# Fitting a minibinder to the loops of (S)-1-phenylethanol dehydrogenase

A tryptophan in a loop of bacterial (S)-1-phenylethanol dehydrogenase offers its broad aromatic ring to a 74-residue minibinder. The site around it is mostly loops too, and includes a second tryptophan near the binder's third helix.

The target sequence: MNTPSSSSGRLSGRTALVTGSTRGVGRLVAEAIAREGAARVLVHGRSEEACAETVRLVRAAGAEAIALTAELSDPAQVEALADRVLALGGVDILYNNAAVMHPWRESIDLHTQRDWEWSFQVNVFALVRLCARLIPSMRAKRWGRIVNVTSGIDKTPQLAGYGSSKWAVDKFTDDLAAELKGSGVIVSRLDPGWLRTDLGGQHAPNAPETVLPGALVPVLLPDDAAGGQFFRAQDYSKSGG

The starting binder: MSKITQVIESIANSEEQYELLKKLKEKEPDKQEKYLIEPYEEGDWHKVGLIAMGMAQKFLPEEENIQEVFSFLL

Modelled complex:
């Protein structure tokens, strides 16, 4: 059995794009990729100011950081983002984390077409277009890792536009994995889950980091791993058992 | 303390989330009880958080950046 490196370096020399990486899961993933020895992390948000803290954290972890701005609800900005990434040489890792959710709608007649269009443009179409634009260079290198962030939400009709968009991501990921079999490019789904707090009454001051290491597992898959796998980040949280 | 107060205390992952959930409780306590308690008791805290975020967007429209406040859910 090969012993993994004891130091950061499992992603040595790799370049990543993490969408929606100005806060939350995306920020933590961007920083963790850098800690694993990545050469470059492309930080995505809607403005350079929003990206600034993540850029600093990525650089402090030892990687080059470049902020790439795009409003993913605008299809032209999605294409421009892909153009910018390709002009920089493409990526080895595409972490499709960006998402939106429409307001709560008490009944189906209160959902708007805009709720569904917004959810699908950001959560599905932008993700699909980034995959379509960036995979050819990964395939040419015969190496890539794609993570599509999804959700296990079900039976919540008040959020149906959001929930349906995440099911669409699941289906797309399955079909894409079938196409990529044998190519060296591995696509996976990740449900970040919700951090359980055990800290009574203190507003969970340490909660966000438990999405790691699980959120990075699909990036770190061995070259012979199956595509199309589903990862729940919280399954890798510390347990007492 | 009320059941919904216990839910808020358990699921909030930041001071910003906690304050939004408290404002939502003050604005729409009956809806929070109707939609948050059951998934909380089932252990589906991700669903609790998503519903709470959606409710905050609906019922607290003056609050900016609600999705950024709940950024670990999406």
């Amino acid at each position: 059995m090969n012993t993994p490196s004891s130091s950061s370096g499992r992603l040595s020399g790799r370049t990543a794009l993490v969408t929606g990486s100005t806060r939350g899961v995306g920020r933590l993933v961007a920083e963790a990729i850098a800690r694993e020895g990545a050469a470059r992390v492309l930080v995505h948000g809607r403005s350079e100011e929003a990206c600034a803290e993540t850029v600093r954290l990525v650089r402090a972890a030892g990687a080059e950081a470049i902020a790439l701005t795009a409003e993913l609800s605008d299809p032209a900005q999605v294409e421009a983002l892909a153009d910018r990434v390709l002009a920089l040489g493409g990526v080895d890792i595409l972490y499709n984390n960006a998402a939106v959710m429409h307001p709560w709608r008490e009944s189906i007649d209160l959902h708007t077409q805009r709720d569904w269009e917004w959810s699908f443009q950001v959560n599905v179409f932008a993700l699909v277009r980034l995959c379509a634009r960036l995979i050819p260079s990964m395939r040419a290198k015969r190496w890539g890792r794609i993570v599509n962030v999804t959700s296990g939400i079900d039976k919540t009709p008040q959020l149906a536009g959001y929930g349906s968009s995440k099911w669409a991501v699941d289906k797309f990921t399955d079909d894409l994995a079938a196409e990529l079999k044998g190519s060296g490019v591995i696509v996976s789904r990740l449900d970040p889950g919700w951090l359980r707090t055990d800290l009574g009454g203190q507003h969970a001051p340490n909660a966000p980091e438990t999405v790691l290491p699980g959120a990075l597992v699909p990036v770190l898959l061995p070259d012979d791993a199956a595509g199309g796998q589903f990862f729940r980040a919280q399954d890798y949280s510390k347990s007492g058992g | 303390m009320s059941k919904i107060t216990q839910v808020i205390e358990s699921i909030a992952n930041s001071e910003e989330q906690y304050e939004l959930l408290k404002k939502l409780k003050e604005k729409e306590p009956d809806k929070q009880e109707k939609y948050l308690i059951e998934p909380y008791e089932e252990g589906d805290w991700h669903k609790v958080g998503l519903i709470a975020m959606g409710m905050a967007q609906k019922f607290l429209p003056e609050e900016e950046n609600i999705q950024e406040v709940f950024s670990f859910l999406l």

All structures and binding effects here are computed predictions, not measurements. Each design alters the best binder so far, the incumbent. Target residues are always marked as such; the rest belong to the binder.

## Helix 4 and the surrounding loops

Does M55->S make a stronger or a weaker binder? A far weaker one, by prediction. In the starting design, M55 on helix 4 rests against target W104, and with serine the binder cannot be placed reliably. A small polar side chain probably leaves too much of that ring uncovered.

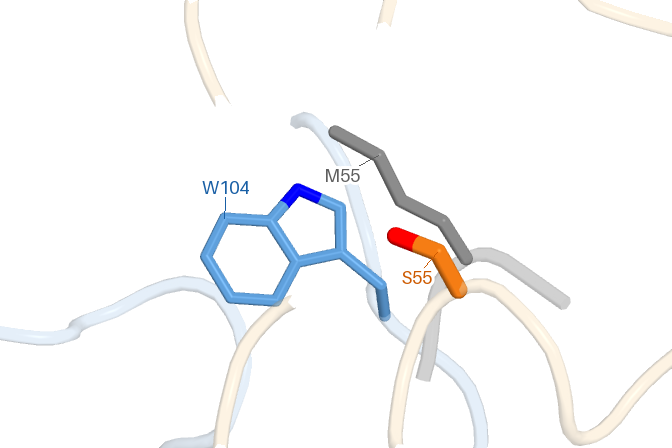
M55->S beside target W104, with the old side chain gray, the new one orange and target residues blue. In every panel, a dashed line is a polar contact in that particular model; the text goes by what most predictions agree on, which may be fewer bonds.

Is it true that S14->Y + S71->E would impair recognition? Yes, severely, according to the model. Loop residue S14 only grazes target H203, as S71 on helix 5 does target R23 and G24. The larger replacements may crowd these spots, but there is no dependable pose to inspect, and neither can be blamed alone.

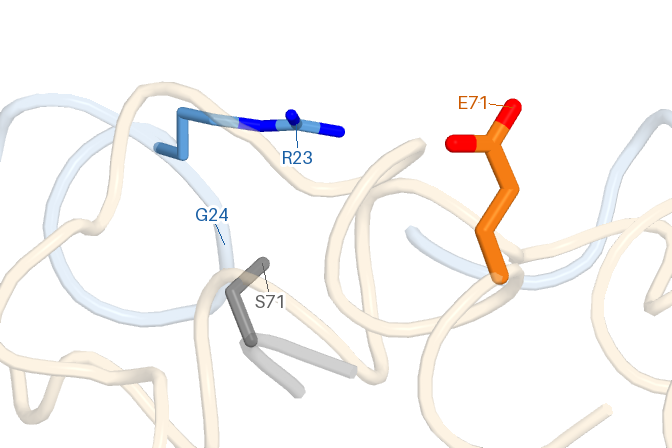
S71->E near target R23 and G24, with the variant laid onto the earlier pose.

Which binds more strongly, Q57->N or the incumbent? The incumbent, by a wide predicted margin. Q57 on helix 4 hydrogen-bonds to the backbone of target M101 and leans on target P103. Asparagine yields no convincing complex. It keeps the amide but is one carbon shorter, which suggests that reach matters.

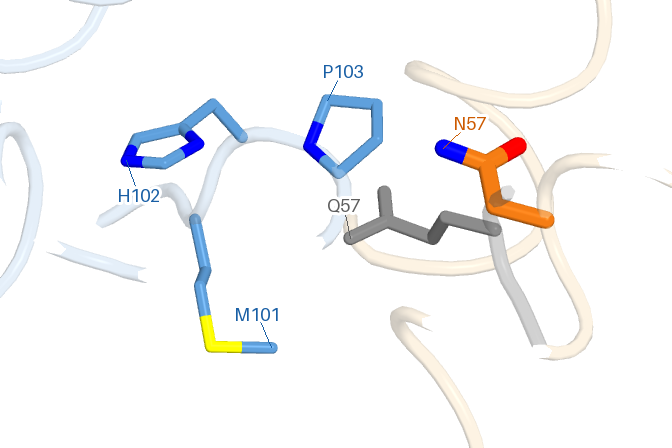
Q57->N with target M101, H102 and P103.

Is W45->L better described as stronger or weaker? Weaker, in the prediction. Leucine on helix 4 still touches target W194 and R196, but the binder shifts. L50 and M53 gain contact with target W194, while M53 leaves target M101 and E15 stops packing against target H203. The larger ring may help set the binder's position.

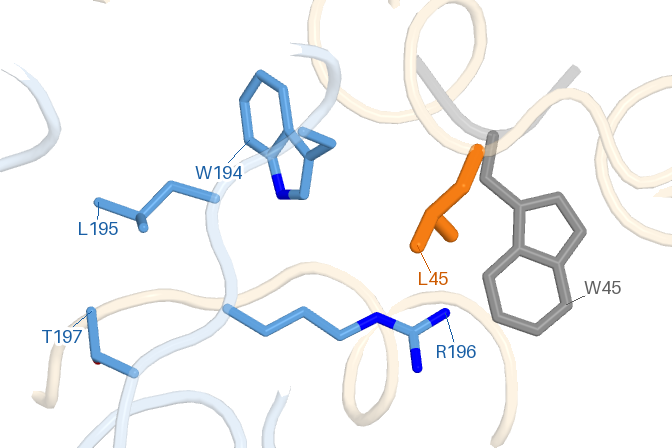
W45->L against target W194, L195, R196 and T197.

Would L74->G harm recognition? Yes, the predicted loss is large. L74, the binder's terminal residue, nestles among target A99, V100, M101 and Y162. Glycine removes that nonpolar side chain and loosens the backbone, and no trustworthy pose remains.

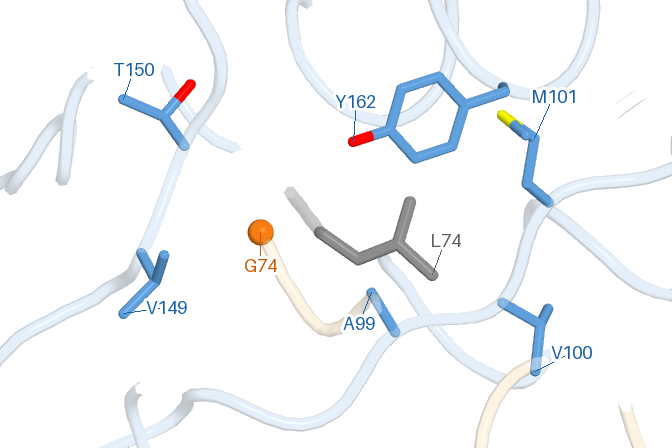
L74->G among target A99, V100, M101 and Y162.

How does N13->Q + I51->L rank against the incumbent? It is predicted to bind more strongly, and both changes carry forward. Loop residue N13 only brushes target W194, whereas glutamine settles against it. On helix 4, leucine keeps the contact with target T156 and adds target L159. Elsewhere, E68 gains a salt bridge to target R46. Better reach may help at either changed position, but the credit cannot be divided.

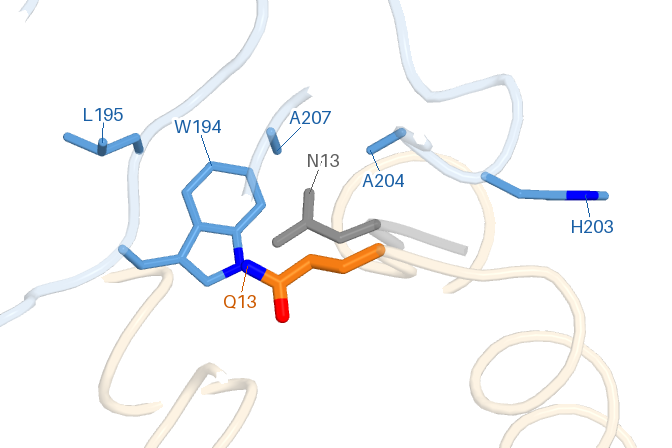
N13->Q near target W194, L195, A204 and A207.

## Helix 5 and the target's arginines

Does E68->Q strengthen or weaken binding? It weakens predicted binding. E68 on helix 5 pairs with target R46 and makes a backbone hydrogen bond to target R23. Glutamine merely touches the latter, so the lost negative charge is a plausible cause.

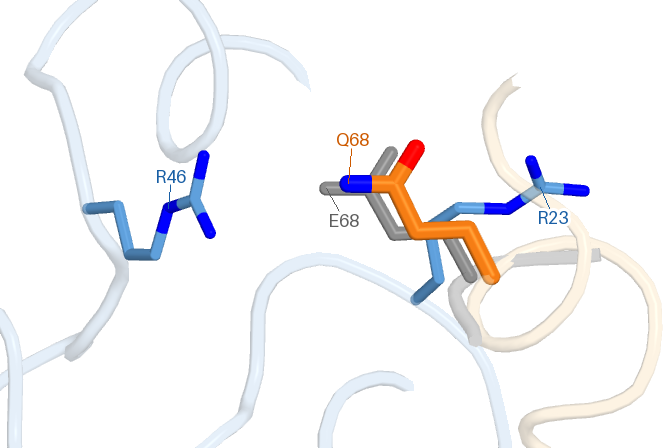
E68->Q with target R23 and R46.

Should we expect W45->E + Q67->I to impair recognition? Yes, and heavily, with no reliable pose computed. Glutamate replaces the ring lying against target W194 and R196. On helix 5, Q67 touches target V100 and W118 and hydrogen-bonds to the backbone of target M101, a bond isoleucine's side chain cannot make. Either loss could be responsible.

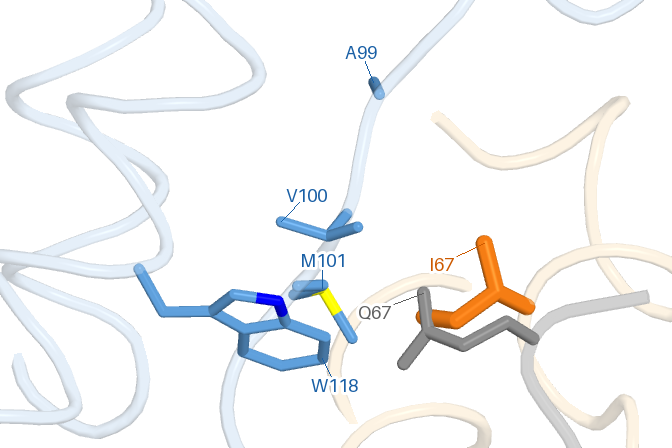
Q67->I beside target V100, M101 and W118.

Between E16->D and the incumbent, which holds the target better? The prediction favors the incumbent. E16 on helix 2 forms a salt bridge with target R23, while aspartate makes no lasting contact. The charge is unchanged, so the shorter side chain probably falls short of its partner.

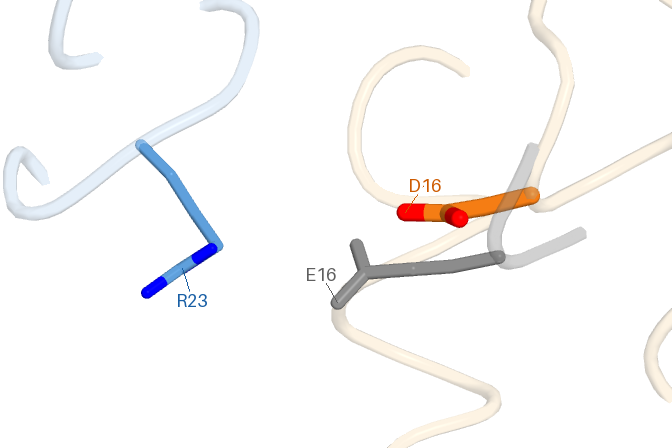
E16->D and target R23.

Is L74->A a stronger binder or a weaker one? Neither: it is modelled as about equal, and the incumbent stays. Alanine trades leucine's pocket around target M101 and Y162 for target G20 and T22. F72 loses several contacts, while I11 and L50 gain ones with target W194. Leucine's bulk thus looks dispensable, and glycine's earlier failure may reflect flexibility.

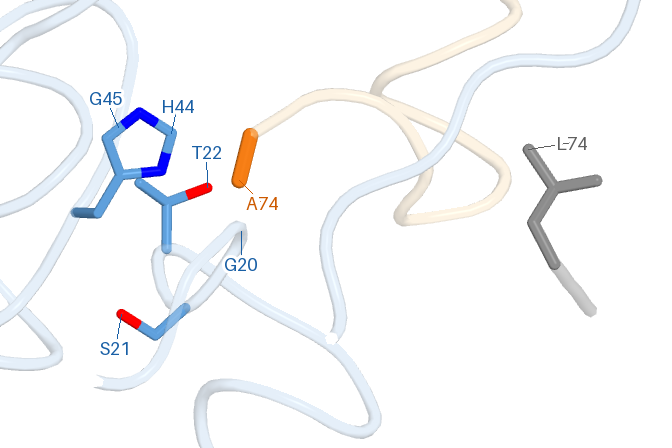
L74->A near target G20, S21 and T22, with the old binder laid onto the new pose.

## Around the two target tryptophans

Is it fair to say W45->L + M55->L would hurt recognition? Yes, predicted binding falls. L55 still meets target W104, but L45 keeps only target W194 and lets go of target R196. Since W45->L is unfavorable alone, this says little about leucine at 55.

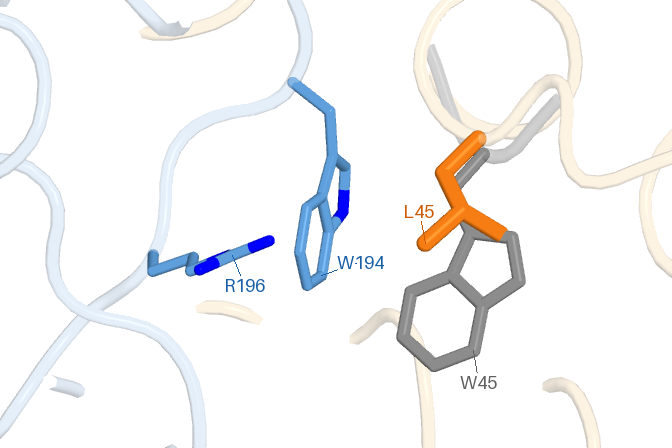
W45->L with target W194 and R196.

Which ranks higher, Q13->I or the incumbent? The incumbent is predicted to be far stronger. Both side chains touch target W194, although in the variant H46 loses that ring and Y35 loses its packing against target E106. A branched, nonpolar residue may suit this binder loop poorly, but the contacts hardly explain so large a drop.

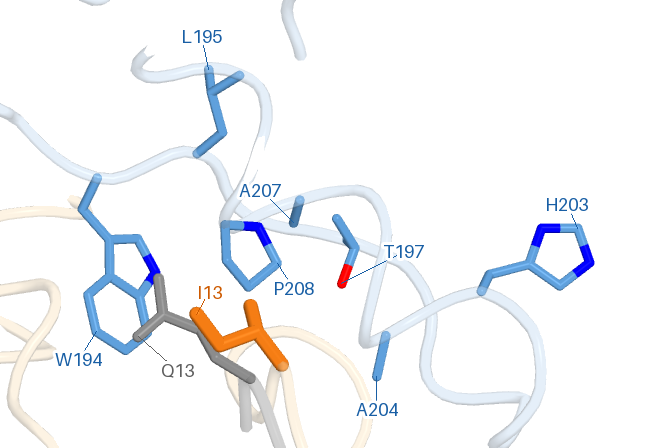
Q13->I among target W194, L195, A204 and A207.

Does I11->A + Q57->S come out stronger or weaker? Much weaker in the model, with no settled placement. I11 on helix 1 only skims target W194, whereas Q57 hydrogen-bonds to the backbone of target M101 and H102. Shortening Q57 is the likelier cause, given the asparagine result, though alanine may contribute.

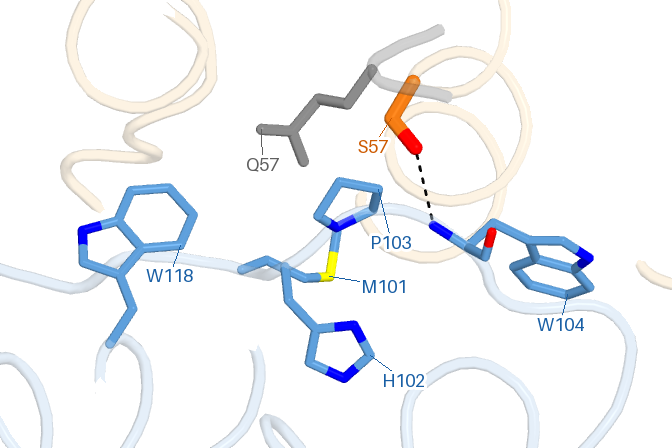
Q57->S beside target M101, H102 and P103.

## Along helices 5, 3 and 4

Would F72->D impair recognition? No, predicted recognition improves, and this design becomes the incumbent. F72 on helix 5 lies against target G24, V25, L28 and P208. Aspartate stays against the first two and adds a hydrogen bond to the backbone of target V25. That residue sits at the start of a helix, where free backbone NH groups often welcome a carboxylate, which may explain the gain.

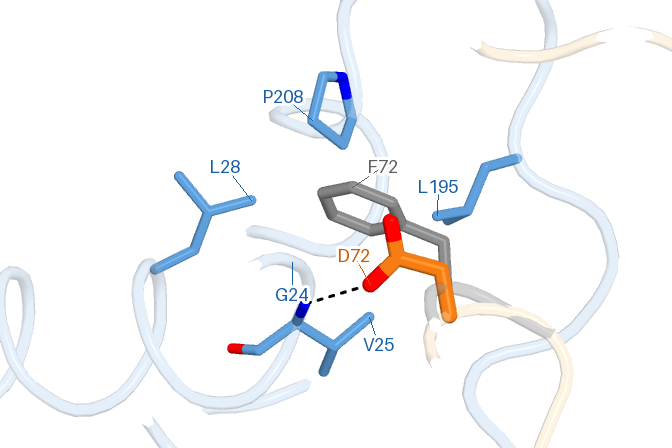
F72->D with target G24, V25, L28 and P208.

Where does Q32->M stand against the incumbent? It is computed to bind more strongly, and it is kept. Neither side chain at this helix 3 position makes steady contact with the target. Elsewhere, S10 gains packing against target R196 and a backbone hydrogen bond with target T197, and the I11 backbone bonds to target W194. The effect seems indirect, and the contacts do not reveal its route.

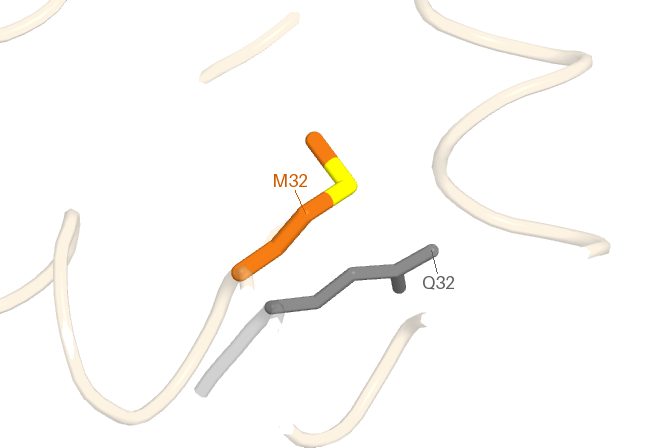
Q32->M, with no target residue close enough to draw.

Is W45->L + L51->I stronger or weaker than the incumbent? Weaker, the prediction says. Position 45 keeps target R196 but loses target L195, and position 51 keeps target T156 but loses target L159. A new salt bridge from K47 to target D154 apparently fails to compensate. W45->L alone could account for the decline.

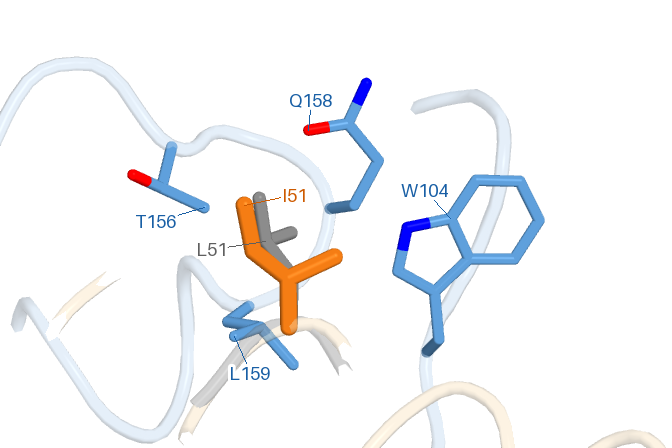
L51->I near target T156, Q158 and L159.

## The whole interface

The best design carries N13->Q + Q32->M + I51->L + F72->D and is predicted to bind far better than the start.

Its sequence: MSKITQVIESIAQSEEQYELLKKLKEKEPDKMEKYLIEPYEEGDWHKVGLLAMGMAQKFLPEEENIQEVFSDLL

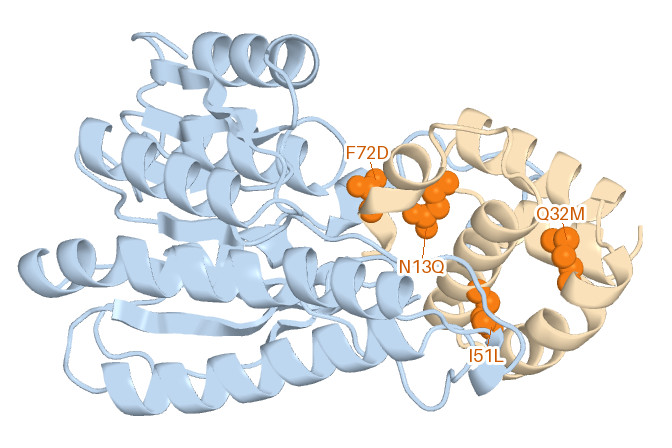
The final complex, with the target pale blue, the binder pale orange and side chains that differ from the start as orange spheres.

The predictions favor substantial side chains around the target's tryptophans: methionine at 55 against target W104, tryptophan at 45 along the loop bearing target W194, and glutamine at 13 against that ring. Leucine at 51 reaches target L159, though its benefit is never isolated. Methionine at 32 is favored without a direct contact.

They also favor polar groups that reach their partners. Q57 and D72 bond to the target's backbone, as does Q67, although the evidence for its importance is less direct. Glutamates at 16 and 68 suit the neighborhood of target R23.

The changes to avoid, by prediction, are shortening Q57 or E16, neutralizing E68, shrinking W45, and placing serine at 55, isoleucine at 13 or glycine at 74, where leucine and alanine both serve. Tyrosine at 14 combined with glutamate at 71 is disfavored too.